A binder for this site on an RNase from Parenemella sanctibonifatiensis faces a mixed chemical problem. Aromatic and aliphatic side chains share the surface with arginines, aspartates and exposed backbone groups. Burying the first kind is generally favorable, while covering the others strips away water that has to be replaced by suitable polar partners.

The target sequence is: MPAAHLSGVPGGEVRPRPGDRVALRMSKWDGSPHWATDFTYLGRDEAGHWLGGAVGERLWRPGADFGSAIAWVRCVPDLEGWIATIDQPPHLVHHYVDIATPPLWQPTAEGWLVSSVDLDLDVVRDRRLREGHDDVVWVDDRDEFAEHQRRFNYPAPLIARAEHDCDTVEQRVRDRVHPFGDRGDRWLADWVAAAGQPWNPATPEGQP

The starting design is a 65-residue minibinder: MTYADIDVEAYTREEKIEVLKEANERYGLGYTDEKIESASDEKLEQMIRKNNFMGGFLEILERFR

A model of the two together, with the target as the first chain:
């Protein structure tokens, strides 16, 4: 388990604990703000840190500010360039994976801040609820990625990493490799079952 | 209507465009009219499906059933 990188904090807790508040703050490559969301820290497993998002919790960015109609969980890897979302029905998307810079964790007075730069590409698994149809997996916003390469002057290594991470994630989603299989769904189910109660997992580190 | 009843593929292209324009204005999805109007049917469906987590989006969809 990688520790949060803390400057100037002697002898204290260096990692989040189940129940901690986590502020996730995305930005664009030029530093401008993107989505802001707040979560409850659930625990970790080999895929990364797991965060719970409650029904009604605020989502905002310049031009948008509303409450979530669904509960959801996010998986934040230690060193990989993506952040995954698993959404509760009735949302039609099962998995939504943002390709992003590896996240940075910082302690705050309110809990934890996680920051990452959105790199436009998203991998989506669309749940098809119609008989005889399989889920569809696609990559979204390739046109936006191309435009932002020019607008924000993405360095070539960043472009190559984002493309590689996108390809890798797309295959993991198609193949239902954790967190995109039953175990990821279990994190969501356990979070939904808690239904506004303090998060108090039965096992160490919050693992379901 | 529930989210489980939504059949986005049954909407016409015109209906998908109108739904997205209204949702875009209401929820600040970040699209331009040009992006919505020029998108393929497949892209329009993807845009609707990925943004339907907002409670009022279902209400918009129901008006065009």
């Amino acid at each position: 388990m990688p520790a949060a990188h803390l400057s100037g904090v002697p002898g204290g807790e260096v990692r989040p604990r189940p129940g901690d508040r986590v502020a996730l703050r995305m930005s664009k490559w030029d530093g401008s703000p993107h989505w802001a969301t707040d979560f409850t820290y659930l625990g970790r497993d080999e895929a990364g840190h797991w965060l719970g998002g409650a029904v009604g919790e605020r989502l905002w960015r310049p031009g948008a500010d509303f409450g979530s109609a669904i509960a959801w969980v996010r998986c934040v890897p230690d060193l990989e360039g993506w952040i995954a979302t698993i959404d509760q029905p009735p949302h039609l998307v099962h998995h939504y994976v943002d390709i992003a810079t590896p996240p940075l964790w910082q302690p705050t007075a309110e809990g934890w801040l996680v920051s990452s730069v959105d790199l436009d590409l998203d991998v989506v698994r669309d749940r098809r609820l119609r008989e005889g149809h399989d889920d569809v997996v696609w990559v979204d916003d390739r046109d936006e990625f191309a435009e932002h390469q020019r607008r924000f002057n993405y360095p070539a290594p960043l472009i190559a990493r984002a493309e590689h991470d996108c390809d890798t994630v797309e295959q993991r989603v198609r193949d239902r490799v954790h967190p995109f299989g039953d175990r990821g769904d279990r994190w969501l189910a356990d979070w939904v079952a808690a239904a506004g109660q303090p998060w108090n997992p039965a096992t160490p580190e919050g693992q379901p | 209507m529930t989210y489980a009843d939504i059949d986005v593929e049954a909407y016409t292209r015109e209906e998908k465009i109108e739904v997205l324009k209204e949702a875009n204005e209401r929820y600040g999805l970040g699209y331009t009219d040009e992006k919505i109007e020029s998108a393929s049917d497949e892209k329009l469906e993807q845009m609707i499906r990925k943004n339907n987590f907002m409670g009022g989006f279902l209400e918009i969809l129901e008006r065009f059933r």

All structures and changes in binding described here are a model's predictions, not experimental observations. Each design makes one edit to the incumbent, the best binder so far, and is compared with it.

## Design 1: Y27F

Y27F, in the binder's first helix, is predicted to be advantageous. Tyr27 only grazes target Gly63, Ala64 and Phe66, whereas Phe27 settles against Phe66. Binder Phe53 also gains contact with target Leu59, and binder Gly55 forms a backbone hydrogen bond with target Gly67. Removing the hydroxyl probably suits this nonpolar patch. The edit is carried forward in a new incumbent.

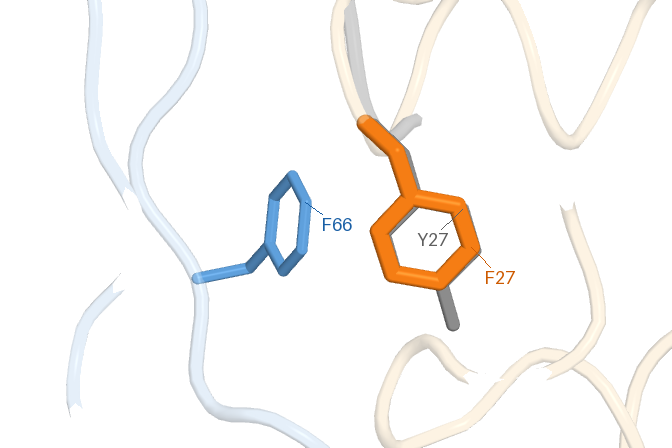
Y27F beside target Phe66, with the old side chain in gray, the new one in orange and the target in blue. Here and below, any dashes link polar atoms that lie close in one sampled model; the text counts only contacts that most of the models share.

## Design 2: G28I

G28I ranks lower than the incumbent. This loop position keeps its backbone hydrogen bond to target Arg61 and adds contact with target Gly63. However, binder Phe27 leaves target Phe66, and binder Asn52 loses contacts with target His91 and Leu92. A branched residue may restrict a loop that needs glycine's freedom.

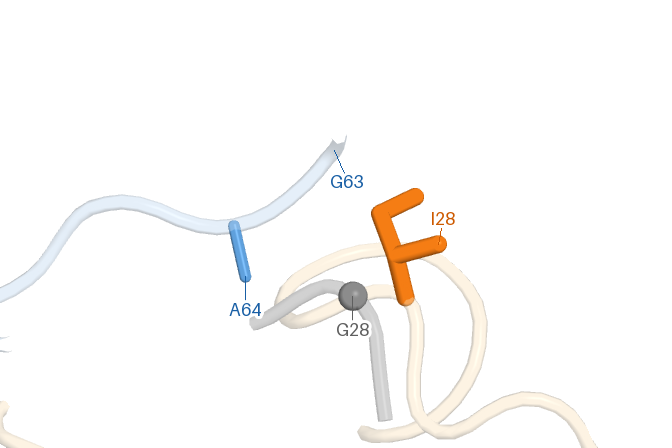
G28I with target Gly63 and Ala64.

## Design 3: F53I

The calculation disfavors F53I, in the loop after the third helix. Phe53 lies against target Leu59, Phe66, Ile70 and His91. Isoleucine retains only Ile70 from this group, although the backbone hydrogen bond with target Ala69 survives. It seems too compact to span the surface that the ring covers.

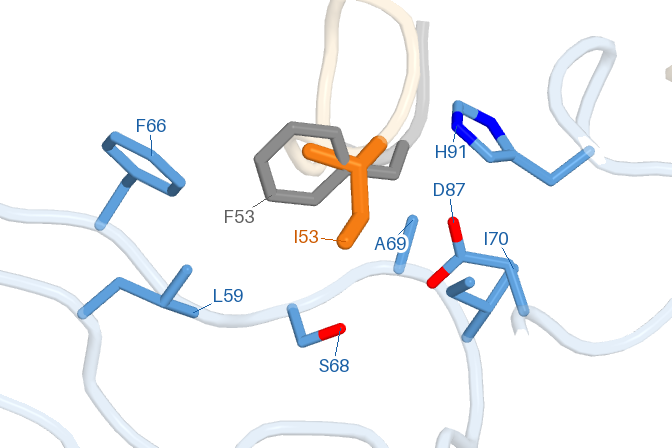
F53I among target Leu59, Phe66, Ala69, Ile70 and His91.

## Design 4: K50Y

K50Y, in the third helix, is predicted to be severely damaging. Lys50 rests on target Tyr96 and forms salt bridges with target Asp140 and Asp141. A rigid ring may fit poorly here, but the model cannot place this design reliably, so there are no new contacts to explain the result.

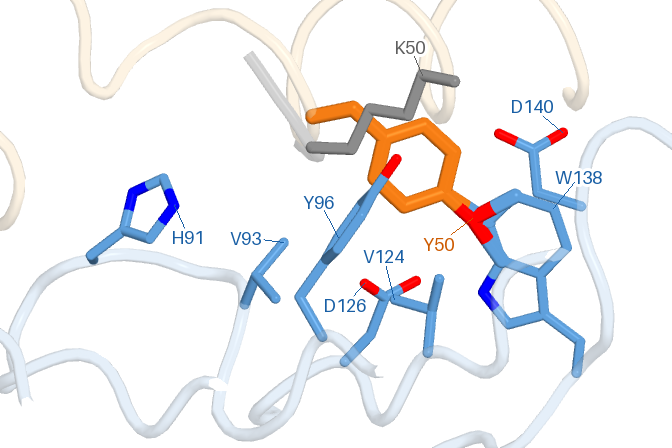
K50Y near target Tyr96, Trp138 and Asp140.

## Design 5: F53L

F53L ranks lower. Leucine keeps contact with target Ile70 and His91 but misses Leu59 and Phe66. Binder Phe27 and Gly55 also lose their respective contacts with target Phe66 and Gly67. Both aliphatic replacements fall short, suggesting that position 53 needs the reach and flat face of a ring as well as hydrophobicity.

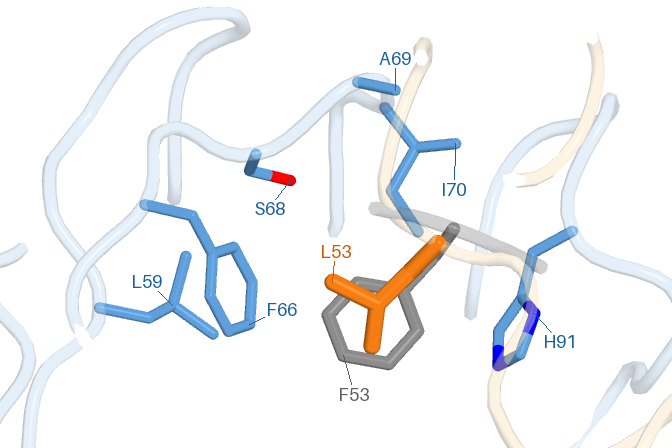
F53L among target Leu59, Phe66, Ile70 and His91.

## Design 6: N51L

N51L, in the third helix, is predicted to be tolerated, ranking about level with the incumbent. Asn51 only brushes target His91, and leucine finds no lasting partner. The salt bridge from binder Lys50 to target Asp141 disappears without evident cost. Position 51 appears peripheral, and the edit is not kept.

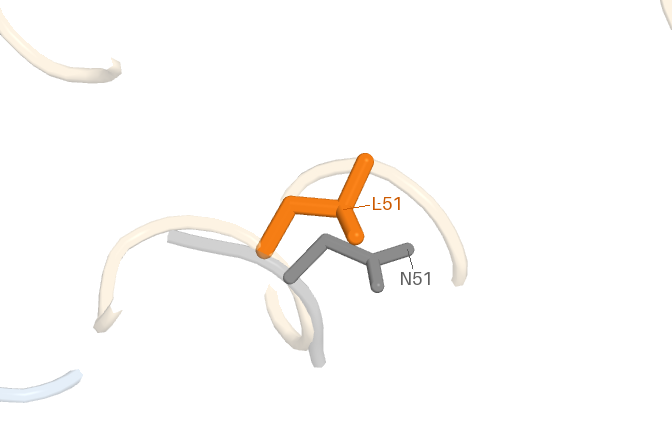
N51L, with no target residue close enough to be drawn.

## Design 7: V8Y

V8Y, in the N-terminal loop, is disfavored. Tyrosine makes firm contact with target Leu92, which valine scarcely reaches. Meanwhile, binder Glu9 loses its salt bridge to target Arg128, and binder Asn52 loses contacts with target His91 and Leu92. The larger side chain apparently gains its contact at the expense of others.

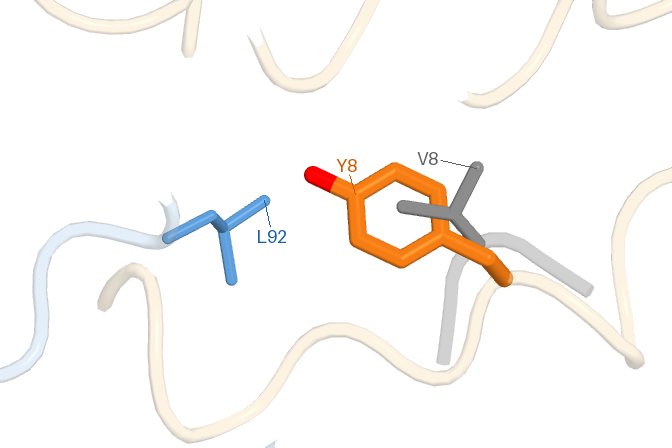
V8Y beside target Leu92.

## Design 8: K50L

K50L leaves the ranking essentially unchanged. Leucine gives up the salt bridges to target Asp140 and Asp141, stays on target Tyr96, and reaches target Val124 and Trp138. Nonpolar burial plausibly compensates for the lost charge pairing, so this position need not be positive. The incumbent retains Lys50.

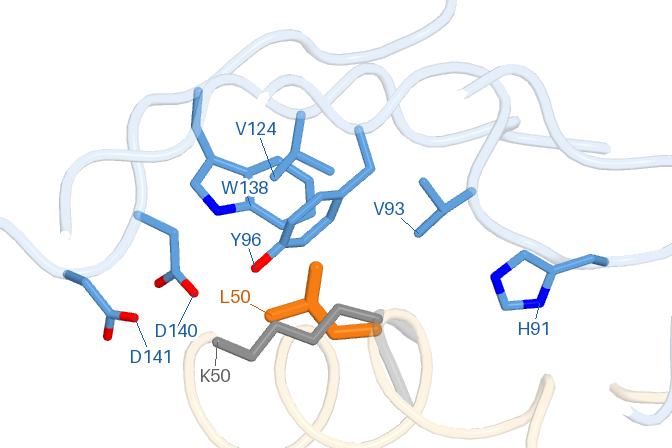
K50L with target Tyr96, Val124, Trp138, Asp140 and Asp141.

## Design 9: R49Y

R49Y, in the third helix, is predicted to be damaging. Arg49 lies along target Leu92, Asp126 and Arg128, pairing with Asp126 despite the nearby positive charge of Arg128. Tyrosine keeps only Leu92, and further losses include binder Phe27 on target Phe66 and binder Lys50 on target Tyr96. The ring seems to offer little in exchange for the charge pair.

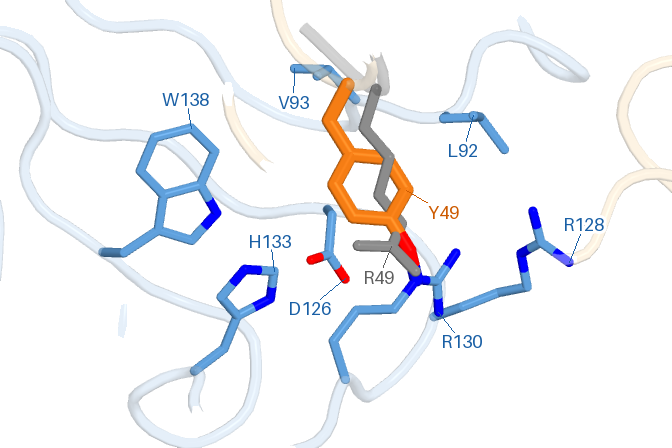
R49Y near target Leu92, Asp126 and Arg128.

## Design 10: K50Q

K50Q ranks far lower. No dependable bound arrangement emerges, so contacts cannot settle the cause. One reading fits all the replacements of Lys50: glutamine has neither lysine's charge for target Asp140 and Asp141 nor leucine's compact nonpolar surface, while tyrosine is uncharged and perhaps too bulky.

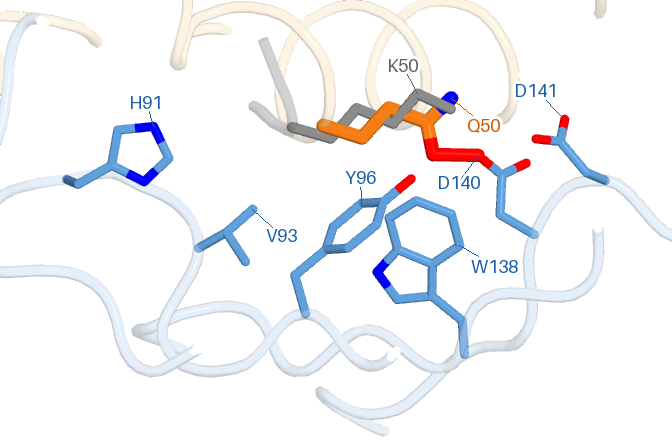
K50Q near target Tyr96, Trp138, Asp140 and Asp141.

## Design 11: N52S

N52S, at the end of the third helix, is strongly favored by the calculation. Asn52 touches and hydrogen-bonds to both target His91 and Leu92, whereas serine hardly meets either. The gains lie elsewhere: binder Arg49 now bonds to the backbone of target Leu92, and binder Tyr3 reaches target Ile70. A smaller residue may let its neighbors seat better, even as it loses contacts of its own. The incumbent now carries Y27F+N52S.

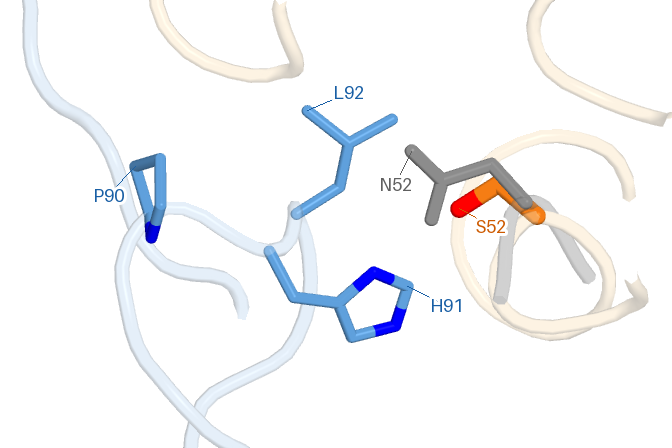
N52S beside target Pro90, His91 and Leu92.

## Design 12: F27Y

F27Y, which restores the starting residue, ranks far lower. Tyrosine still lies against target Phe66, so the local contact does not explain the drop. Binder Ser52 takes over the backbone hydrogen bond to target Leu92 from binder Arg49, and binder Tyr3 leaves target Ile70. The hydroxyl may shift how the whole binder sits.

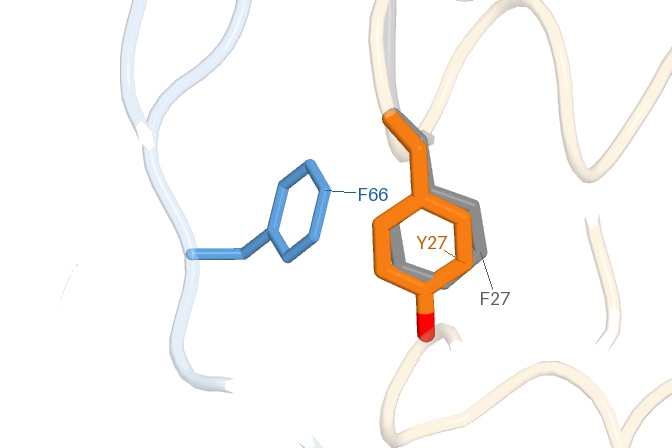
F27Y beside target Phe66.

## Design 13: F27Q

The calculation strongly disfavors F27Q. Glutamine merely skims target Gly63, Ala64 and Phe66, giving up the ring contact with Phe66. Binder Met54 gains target Trp35, but binder Arg49 loses its bond to the target Leu92 backbone. Together with tyrosine, this points to a preference for a wholly nonpolar side chain at position 27.

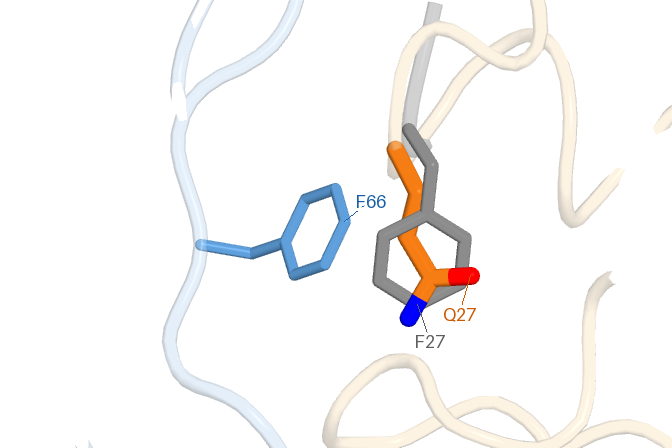
F27Q beside target Phe66.

## Design 14: R49Y

R49Y, now made alongside Ser52, again ranks lower. This time tyrosine contacts target Leu92, Asp126, Arg128 and Trp138 and hydrogen-bonds to Arg128. It lacks arginine's salt bridge to Asp126 and its bonds to the backbones of target Leu92 and Arg127, and binder Tyr3, Ile6 and Lys50 each lose contact with a partner. Broader local contact apparently cannot repay these losses.

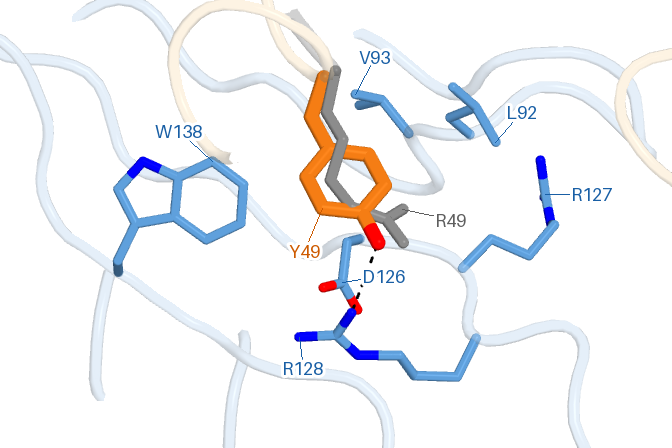
R49Y among target Leu92, Asp126, Arg127, Arg128 and Trp138.

## Design 15: M54E

M54E, in the loop after the third helix, is predicted to be highly damaging. Glutamate touches target Phe66 as methionine does, but a carboxylate beside a nonpolar ring probably pays heavily for shedding water. Binder Tyr3 also leaves target Ile70, and target Leu92 loses its contact with binder Ile6 and its hydrogen bond from binder Arg49.

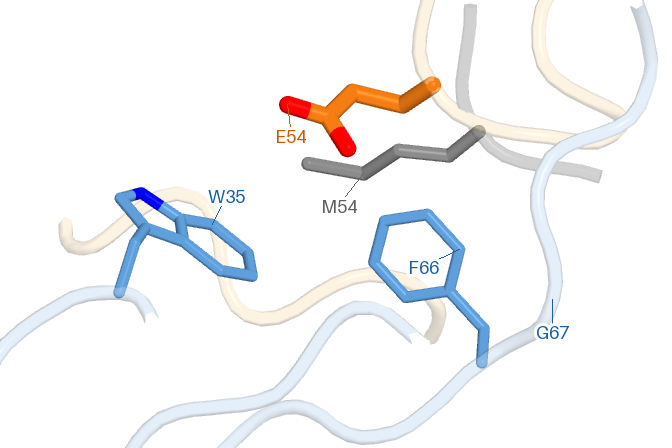
M54E with target Trp35, Phe66 and Gly67.

## Design 16: D7W

D7W, in the N-terminal loop, ranks far lower. Asp7 forms a salt bridge with target Arg130, while tryptophan finds no stable partner. Binder Tyr3 also comes away from target Ile70, His91 and Leu92. The small acid may help position the whole loop, or the bulky ring may displace it.

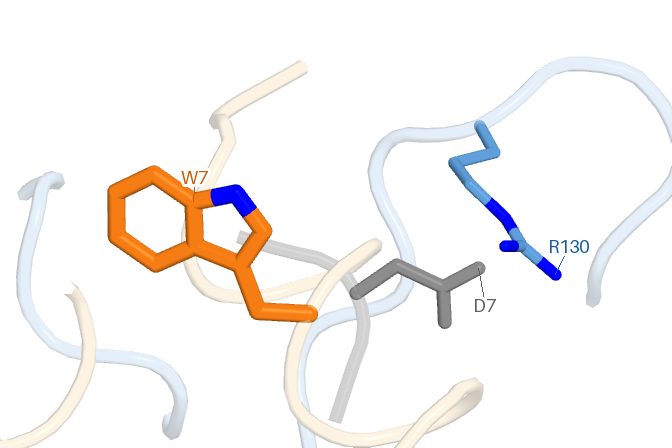
D7W beside target Arg130.

## Design 17: E9R

E9R, in the same loop, is disfavored. Glu9 pairs with target Arg128 and Arg130, whereas arginine makes no persistent contact with the target. The bridge from binder Asp7 to target Arg130 is lost too. Repulsion from the target's arginines is the likely cause.

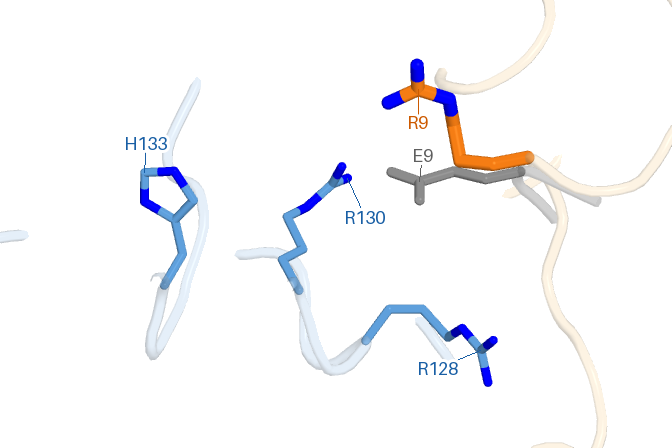
E9R near target Arg128, Arg130 and His133.

## Design 18: R49D

R49D is predicted to be tolerated, ranking about the same as the incumbent. Aspartate stays on target Leu92 and exchanges the salt bridge with target Asp126, now a nearby like charge, for one with target Arg130. Binder Asp7 loses its own bridge to that arginine. Either charge can apparently find a partner here, which may be why neutral tyrosine fares worse. Arg49 is retained.

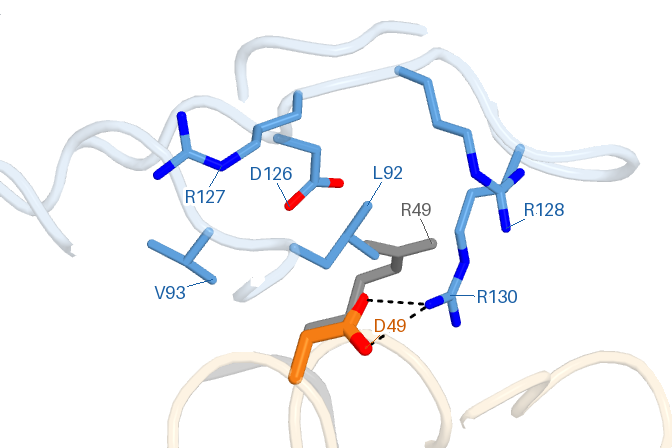
R49D among target Leu92, Asp126, Arg128 and Arg130.

## The final design and what the target wants

The best design overall is Y27F+N52S, which ranks far higher than the start and has a confidently predicted interface: MTYADIDVEAYTREEKIEVLKEANERFGLGYTDEKIESASDEKLEQMIRKNSFMGGFLEILERFR

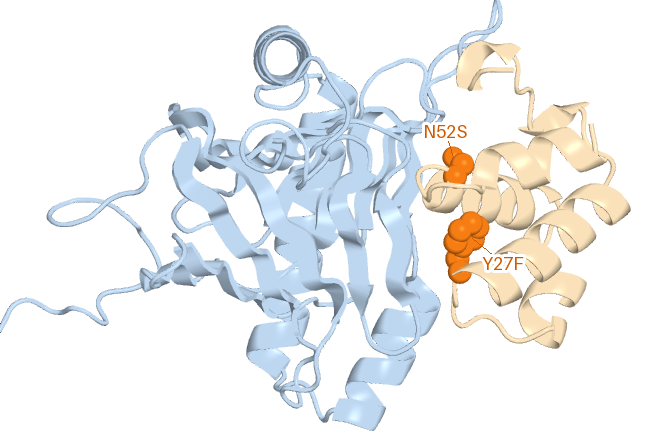
The final complex, with the target in pale blue, the binder in pale orange and the side chains changed by Y27F+N52S as orange spheres.

The predictions favor a nonpolar cluster of binder Phe27, Phe53 and Met54 around target Phe66. Phenylalanine is preferred to tyrosine or glutamine at 27 and to leucine or isoleucine at 53, and a negative charge at 54 is best avoided. Backbone hydrogen bonds to target Arg61, Gly67 and Ala69 border this cluster. Small residues do well beside it, with glycine favored over isoleucine at binder position 28 and serine over asparagine at 52.

On the charged side, the predictions favor acids at binder positions 7 and 9, facing target Arg128 and Arg130. Binder position 49 accepts arginine or aspartate, each with a salt-bridge partner, and position 50 accepts lysine or leucine but not glutamine. The large aromatics tried at binder positions 7, 8, 49 and 50 are all disfavored. Throughout, the calculation prefers side chains that match their local chemistry while leaving the rest of the interface well seated.